Student: A phenylalanine sits among serines on a helix of this target, the acyl carrier protein from Campylobacterales. The binder is a nanobody, and both chains are numbered sequentially, without an antibody scheme.

Target: MTREELIEQIEDILMIDIGTLDLDKPLSEYEDWDSMAHLSVFSLFDSSLQIKITTKSIREFKTARDILAKANL

Starting nanobody: EVQLVESGGRLVRTGGSLRLSCAASGYTFNIGTDGWFRQAPGKEREVVAAIKYDSGETWYADSVKGRFTISRDNAKNTVYLQMNSLKPEDTAVYYCARLQPPPDSDDEDDYYLYWGQGTQVTVSS

The two are predicted to dock like this:
């Protein structure tokens, strides 16, 4: 998975338009950063990236840039 | 140890209906979120539906909204996916998943996503 592909997946999870993700905006400021988004992120890391994460990992994500860093992208 | 066992996947015709079941056992909490995911050949695994244990709030992917229904029987610790108006594009391996604390967690609200082994659903023309 490329960095651009991951950004598009995060935009889909947050239910925002392609190309609109602000990598430095707090995730908590997106209305759709909720439990369902967390589940989608879990699935993304486990199945697509094959990186095991937990809810501790999710809580440590303050911005989308943190998600990219965890994915090594 | 958390165990999730899917059942009910089979071949059905376009327009048909099918119900999948996911029985959870082992070290389980009656908290967290249950979900159904699917993976079609050559595609990424995607979330299809989810249900929160506490509130019963549900979520559906746009591609299945109005056709699929997730439900939970708390007494049986079982989650269901009712699939109606099935289409060939619904063909996939369907996985149940459960977000809950690991058995040996230090009780820090540290949830992990557990997977079943999957059940094949095939929708023919």
């Amino acid at each position: 998975m490329t960095r651009e592909e991951l950004i598009e997946q995060i935009e889909d999870i947050l239910m925002i338009d392609i190309g609109t993700l602000d990598l430095d905006k707090p995730l908590s400021e997106y209305e759709d950063w909720d439990s369902m988004a967390h589940l989608s992120v879990f699935s993304l890391f486990d199945s697509s990236l094959q990186i095991k994460i937990t809810t501790k990992s999710i809580r440590e994500f303050k911005t989308a840039r943190d998600i990219l860093a965890k994915a090594n992208l | 140890e958390v165990q999730l066992v899917e059942s009910g996947g089979r071949l059905v015709r376009t327009g048909g209906s099918l119900r999948l079941s996911c029985a959870a056992s082992g070290y389980t909490f009656n908290i967290g979120t249950d979900g159904w995911f699917r993976q079609a050949p050559g595609k990424e695994r995607e979330v299809v539906a989810a249900i929160k244990y506490d509130s019963g709030e549900t979520w559906y992917a746009d591609s299945v909204k109005g056709r699929f229904t997730i439900s939970r029987d708390n007494a049986k610790n079982t989650v269901y996916l009712q699939m109606n108006s099935l289409k060939p594009e619904d063909t996939a391996v369907y996985y149940c998943a459960r977000l809950q604390p690991p058995p040996d967690s230090d009780d820090e609200d540290d949830y992990y996503l557990y997977w079943g082994q999957g059940t094949q659903v095939t929708v023919s023309s």

What evidence do we have about binding?

Tutor: Every structure and outcome here is computed, and no experiment supports them. The starting nanobody has no reliable pose on the target. Each variant is compared with the reference, the best design so far.

Student: What does lysine in place of Tyr111, in the binder's CDR3, do?

Tutor: It is predicted to bind better and becomes the reference. A defined pose appears, with Lys111 resting against target Thr55 and hydrogen bonding to it. Those bonds use the lysine's backbone, so the benefit may come from how the loop sits rather than from the new charge.

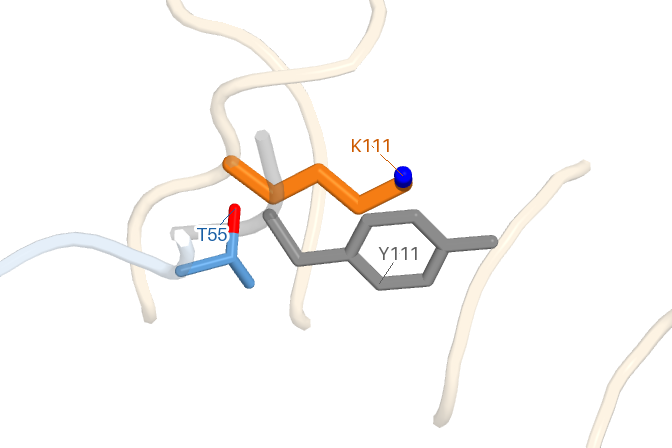
Lysine in place of Tyr111 beside target Thr55, with the old side chain gray, the new one orange and the target's residues blue. In every panel, a dashed line is a polar contact in that particular model; only those that persist from model to model count as bonds in the text.

Student: And glutamine in place of Tyr112, next door?

Tutor: The predicted effect is strongly positive, and the mutation is kept. Both side chains lie against target Lys52, so the differences are elsewhere. The backbone of binder Asp109 trades a hydrogen bond to target Thr55 for bonds to Thr54 and the Lys56 backbone. Binder Glu44 reaches target Gln9, while binder Leu99 and Asp110 let go of target Thr55 and Thr54, respectively. Glutamine may let CDR3 align better along this stretch.

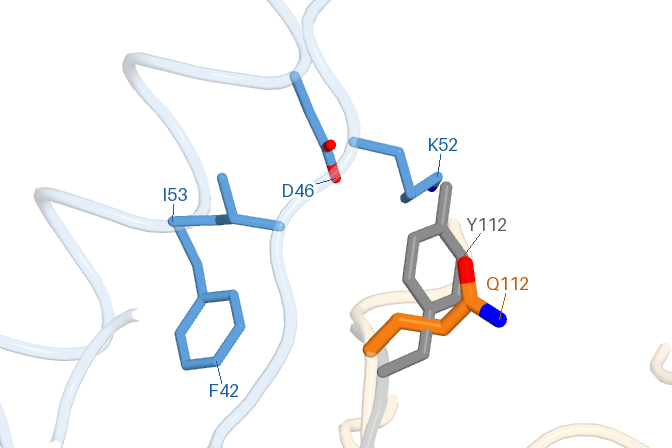
Glutamine in place of Tyr112, with target Phe42, Asp46, Lys52 and Ile53.

Student: What about valine in place of Ala50, in CDR2, with phenylalanine in place of Asp109?

Tutor: That is a far poorer predicted binder, so the reference stands. No dependable pose remains. Ala50 grazes target Met36 and Leu39 in the reference, and Asp109 forms a salt bridge with target Arg59. Valine adds bulk and phenylalanine removes the charge, and either could be responsible.

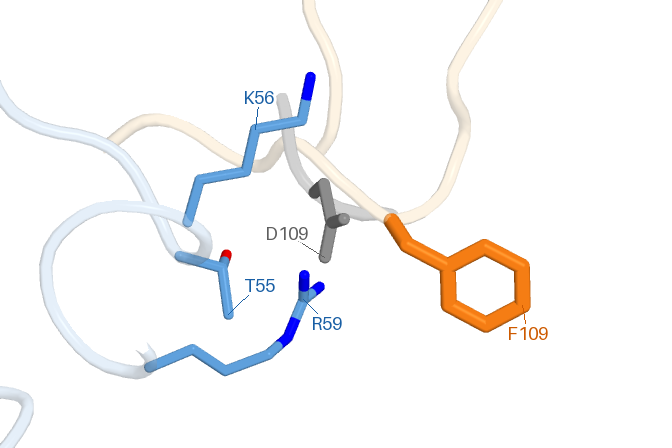
Phenylalanine in place of Asp109, with target Thr55, Lys56 and Arg59.

Student: Suppose we have tyrosine in place of Lys111 and lysine in place of Gln112?

Tutor: The pair is predicted to destabilize the complex greatly and is dropped. The reference's backbone bond to target Thr55 and contact with Lys52 give way to an uncertain pose. Having a lysine somewhere in this segment is apparently not enough, though the two mutations cannot be judged separately.

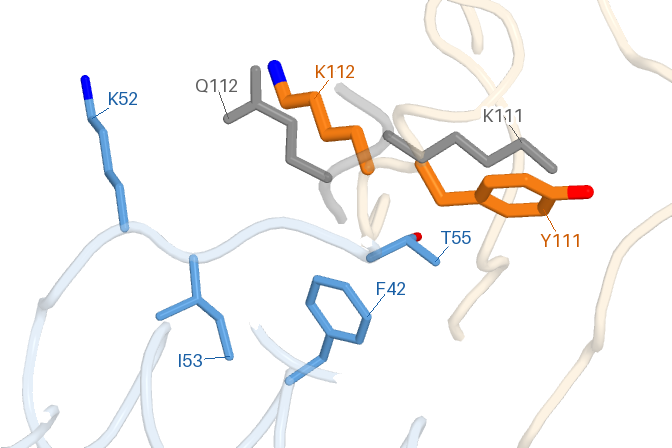
Tyrosine in place of Lys111 and lysine in place of Gln112, with target Phe42, Lys52, Ile53 and Thr55.

Student: How about leucine in place of Asp109, together with tryptophan in place of Gln112?

Tutor: This variant is predicted to bind far worse, and neither mutation stays. It cannot be placed reliably on the target. The original polar residues face target Lys52, Lys56 and Arg59, a positively charged surface that plausibly suits hydrophobic replacements poorly.

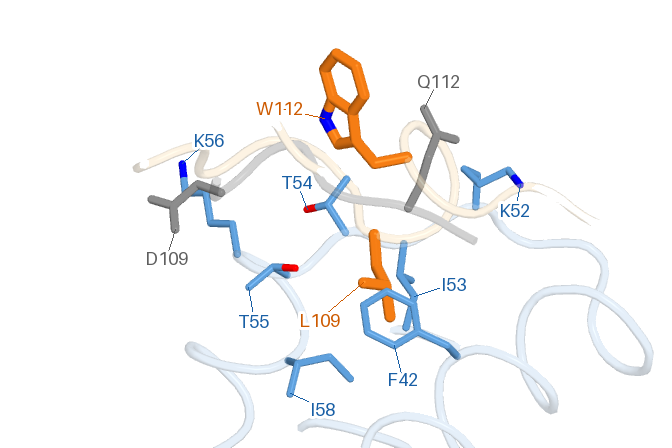
Leucine in place of Asp109 and tryptophan in place of Gln112, laid onto the earlier pose, with target residues including Lys52, Thr54 and Lys56.

Student: Over in CDR1, what comes of leucine in place of Thr33?

Tutor: The predicted effect is negative, so threonine stays. Thr33 only brushes target Leu39, whereas leucine settles against both Leu39 and Ser35. Meanwhile binder Glu44 loses target Gln9. The local gain may shift the nanobody at a cost elsewhere.

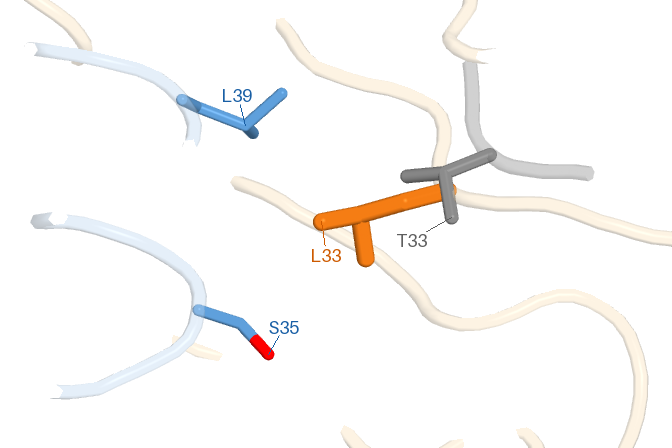
Leucine in place of Thr33, with target Ser35 and Leu39.

Student: And isoleucine in place of Asp109, by itself?

Tutor: It is predicted to bind worse and is set aside. The salt bridge to target Arg59 disappears, along with the backbone bonds to Thr54 and Lys56, and a backbone bond to Thr55 forms instead. A branched, nonpolar side chain cannot pair with arginine, and it seems to unsettle the backbone alignment too.

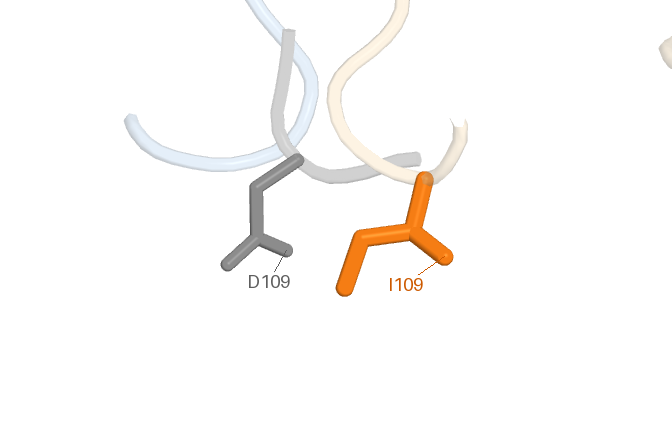
Isoleucine in place of Asp109, with the old binder laid onto the new pose.

Student: What does histidine in place of Trp59, in CDR2, do?

Tutor: Predicted binding is about the same, and the reference keeps tryptophan. Trp59 lies against target Ser35 and Met36. Histidine retains the Met36 contact and hydrogen bonds to Ser35, which may make up for its smaller ring.

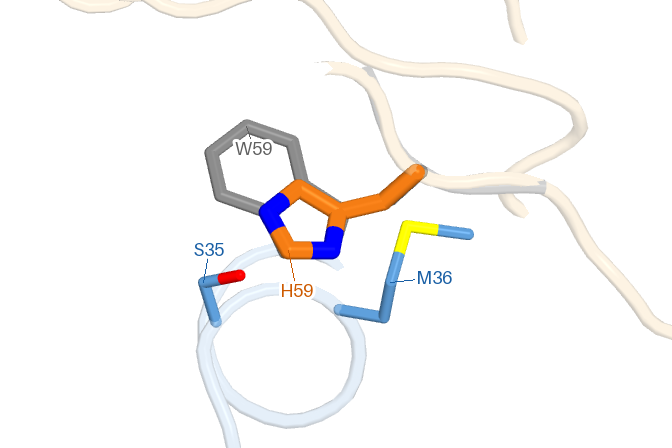
Histidine in place of Trp59, with target Ser35 and Met36.

Student: What about glutamate in place of Gly32, in CDR1, plus glutamate in place of Asp109?

Tutor: Together they are predicted to stabilize the complex, and both enter the reference. Glu109 keeps aspartate's backbone bonds and salt bridge, and its longer side chain also lies along target Arg59. Glu32 lightly touches target Thr55, where glycine has no steady contact. Either or both could supply the gain.

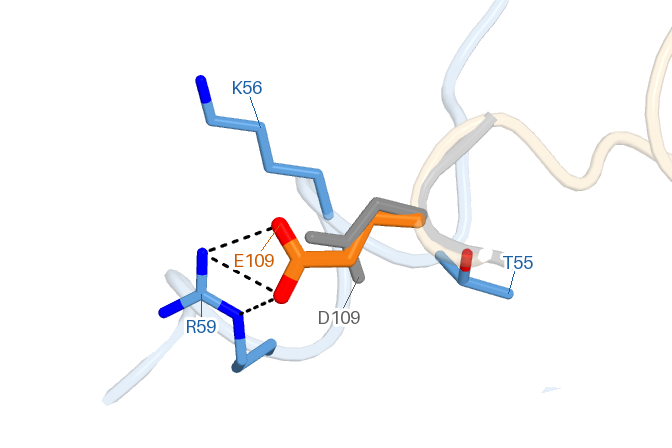
Glutamate in place of Asp109, with target Thr55, Lys56 and Arg59.

Student: On this new reference, how does leucine in place of Thr33 fare?

Tutor: The predicted effect is roughly neutral, and it is not adopted. Leucine again makes fuller contact with target Leu39, which binder Val47 now meets too. No contact is lost this time, which may be why the same mutation fares differently in this background.

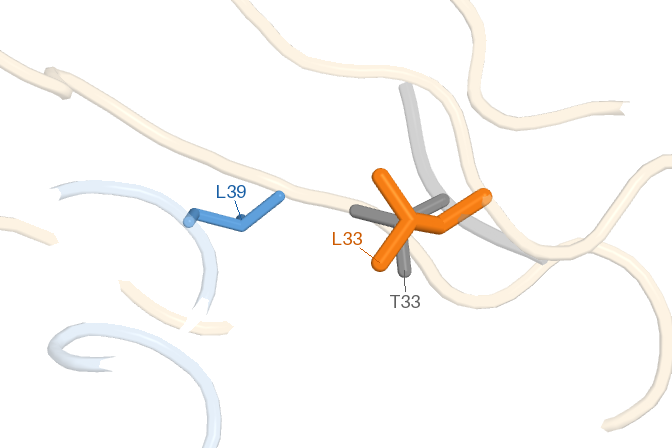
Leucine in place of Thr33, with target Leu39.

Student: Back in CDR3, what happens with tryptophan in place of Leu113?

Tutor: It is predicted to bind far worse, so leucine remains. Leu113 sits against target Phe42 while its backbone bonds to target Lys52. With tryptophan there is no trustworthy pose, suggesting that the large ring does not fit where leucine does.

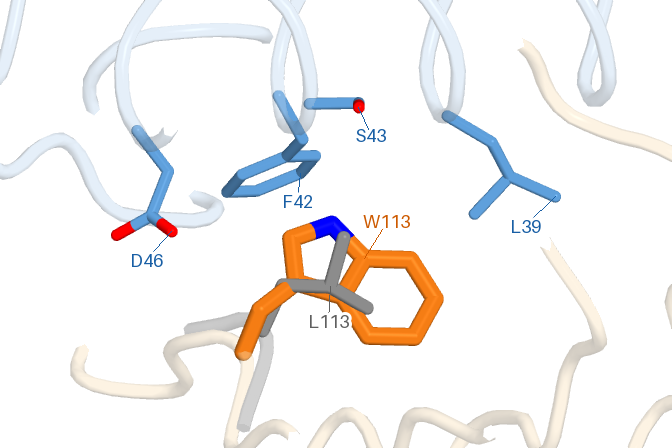
Tryptophan in place of Leu113, with target Leu39, Phe42, Ser43 and Asp46.

Student: And threonine in place of Glu108, with glutamine in place of Asp110?

Tutor: This is a poorer predicted binder and is not carried forward. Threonine loses Glu108's faint contact with target Thr55. Gln110 hydrogen bonds to target Thr54, which aspartate only skims, and leans on Lys56. But binder Glu109 loses its hold on those same residues, apparently an unfavorable exchange.

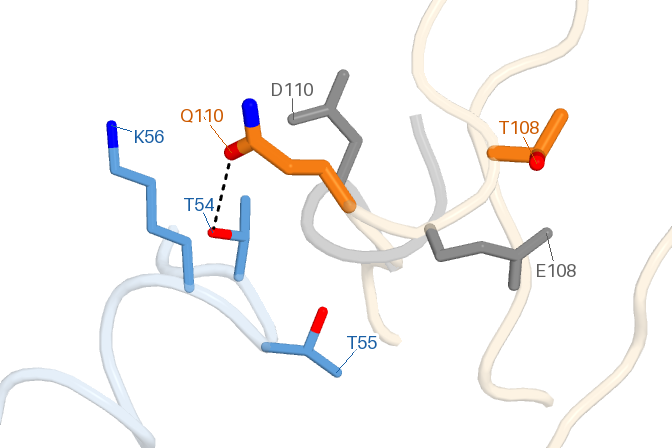
Threonine in place of Glu108 and glutamine in place of Asp110, with target Thr54, Thr55 and Lys56.

Student: What does isoleucine in place of Ala50 do?

Tutor: It is predicted to destabilize the complex, so alanine stays. Alanine contacts target Met36, and isoleucine extends to Ser35 and Leu39 as well. The binder's own Lys52 gains a hydrogen bond to target Ser35, but binder Trp115 no longer rests on target Asp46. Extra bulk here may tilt the nanobody away from that end of the helix.

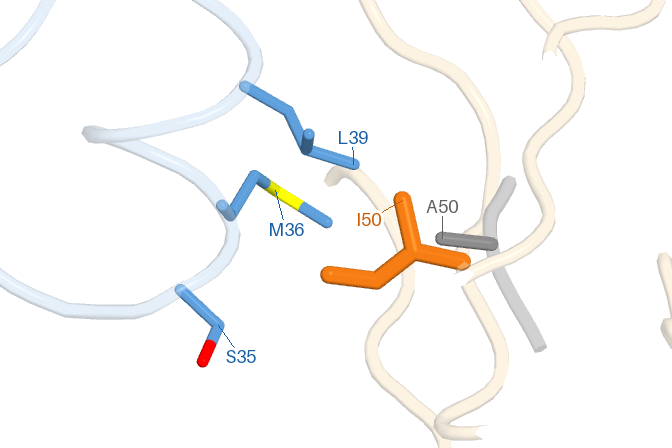
Isoleucine in place of Ala50, with target Ser35, Met36 and Leu39.

Student: What about tyrosine in place of Gln112, restoring the starting residue?

Tutor: The predicted effect is negative, and glutamine is retained. Tyrosine touches target Thr54 as well as Lys52, binder Asp110 bonds to Thr54, and binder Val47 meets target Leu39. Yet Glu109 loses its backbone bonds to target Thr54 and Lys56. This mirrors the earlier swap and supports the idea that position 112 influences how the loop aligns.

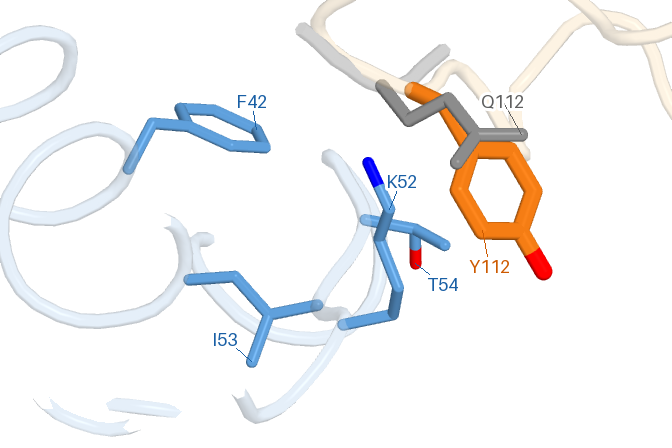
Tyrosine in place of Gln112, with target Phe42, Lys52, Ile53 and Thr54.

Student: And asparagine in place of Glu109?

Tutor: It is predicted to bind about equally well, leaving the reference unchanged. Asparagine preserves the backbone bonds to target Thr54 and Lys56, adds one to Thr55, and replaces the Arg59 salt bridge with a hydrogen bond. A negative charge therefore seems optional, provided the side chain is polar and the backbone stays put.

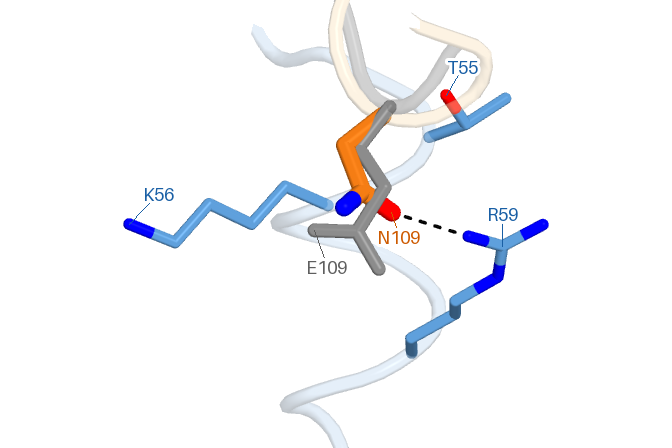
Asparagine in place of Glu109, with target Thr55, Lys56 and Arg59.

Student: How does serine in place of Glu108 fare?

Tutor: It is a poorer predicted binder, so glutamate stays. Only a light touch on target Thr55 is lost directly. However, binder Asp110 takes up hydrogen bonds to target Thr54 and Lys56 as Glu109 loses its own. Glu108 may help shape the loop despite hardly meeting the target.

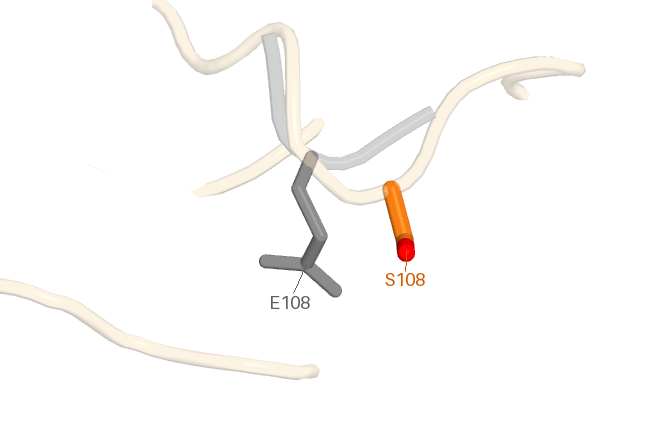
Serine in place of Glu108 in the binder.

Student: What about tyrosine in place of Leu113?

Tutor: It is predicted to destabilize the complex severely and is rejected. Tyrosine still meets target Phe42 and reaches Leu39, but the backbone bond to target Lys52 goes, as does binder Trp115's hydrogen bond to target Asp46. New contacts, including a salt bridge from binder Arg45 to Asp46, do not compensate. As with tryptophan, the ring is probably too bulky.

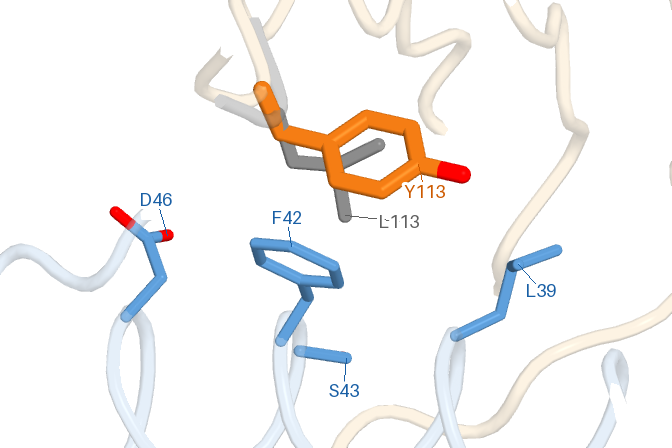
Tyrosine in place of Leu113, with target Leu39, Phe42, Ser43 and Asp46.

Student: Which design comes out best overall?

Tutor: The one carrying Glu32, Glu109, Lys111 and Gln112. It is predicted to bind far better than the start, with a confidently modelled interface.

Its sequence: EVQLVESGGRLVRTGGSLRLSCAASGYTFNIETDGWFRQAPGKEREVVAAIKYDSGETWYADSVKGRFTISRDNAKNTVYLQMNSLKPEDTAVYYCARLQPPPDSDDEEDKQLYWGQGTQVTVSS

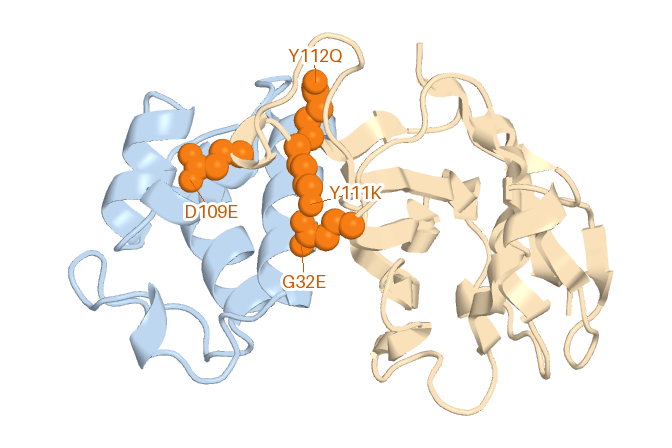
The whole final complex, with the target pale blue, the binder pale orange and the side chains that differ from the start as orange spheres.

Student: So what does this target want from a binder?

Tutor: The predictions favor a CDR3 whose backbone, at positions 109, 111 and 113, hydrogen bonds along the target from Lys52 to Lys56. They favor a polar partner for target Arg59 at 109, either glutamate or asparagine, along with Glu108, Lys111, Gln112, and Leu113 against target Phe42.

Around that core, binder Leu99 also meets Phe42, while a small Ala50 and a ring at 59, tryptophan or histidine, cover target Met36. In the framework, Phe37 and Trp115 meet target Ser43, Trp115 bonds to target Asp46, and Arg45 and Glu44 reach target Ser47 and Ser48.

The predictions argue against large aromatics at 112 or 113, hydrophobic residues at 109, shorter side chains at 108 and added bulk at 50, and leucine at 33 offers nothing. Above all, they disfavor extra contacts gained at the expense of the loop's backbone bonds.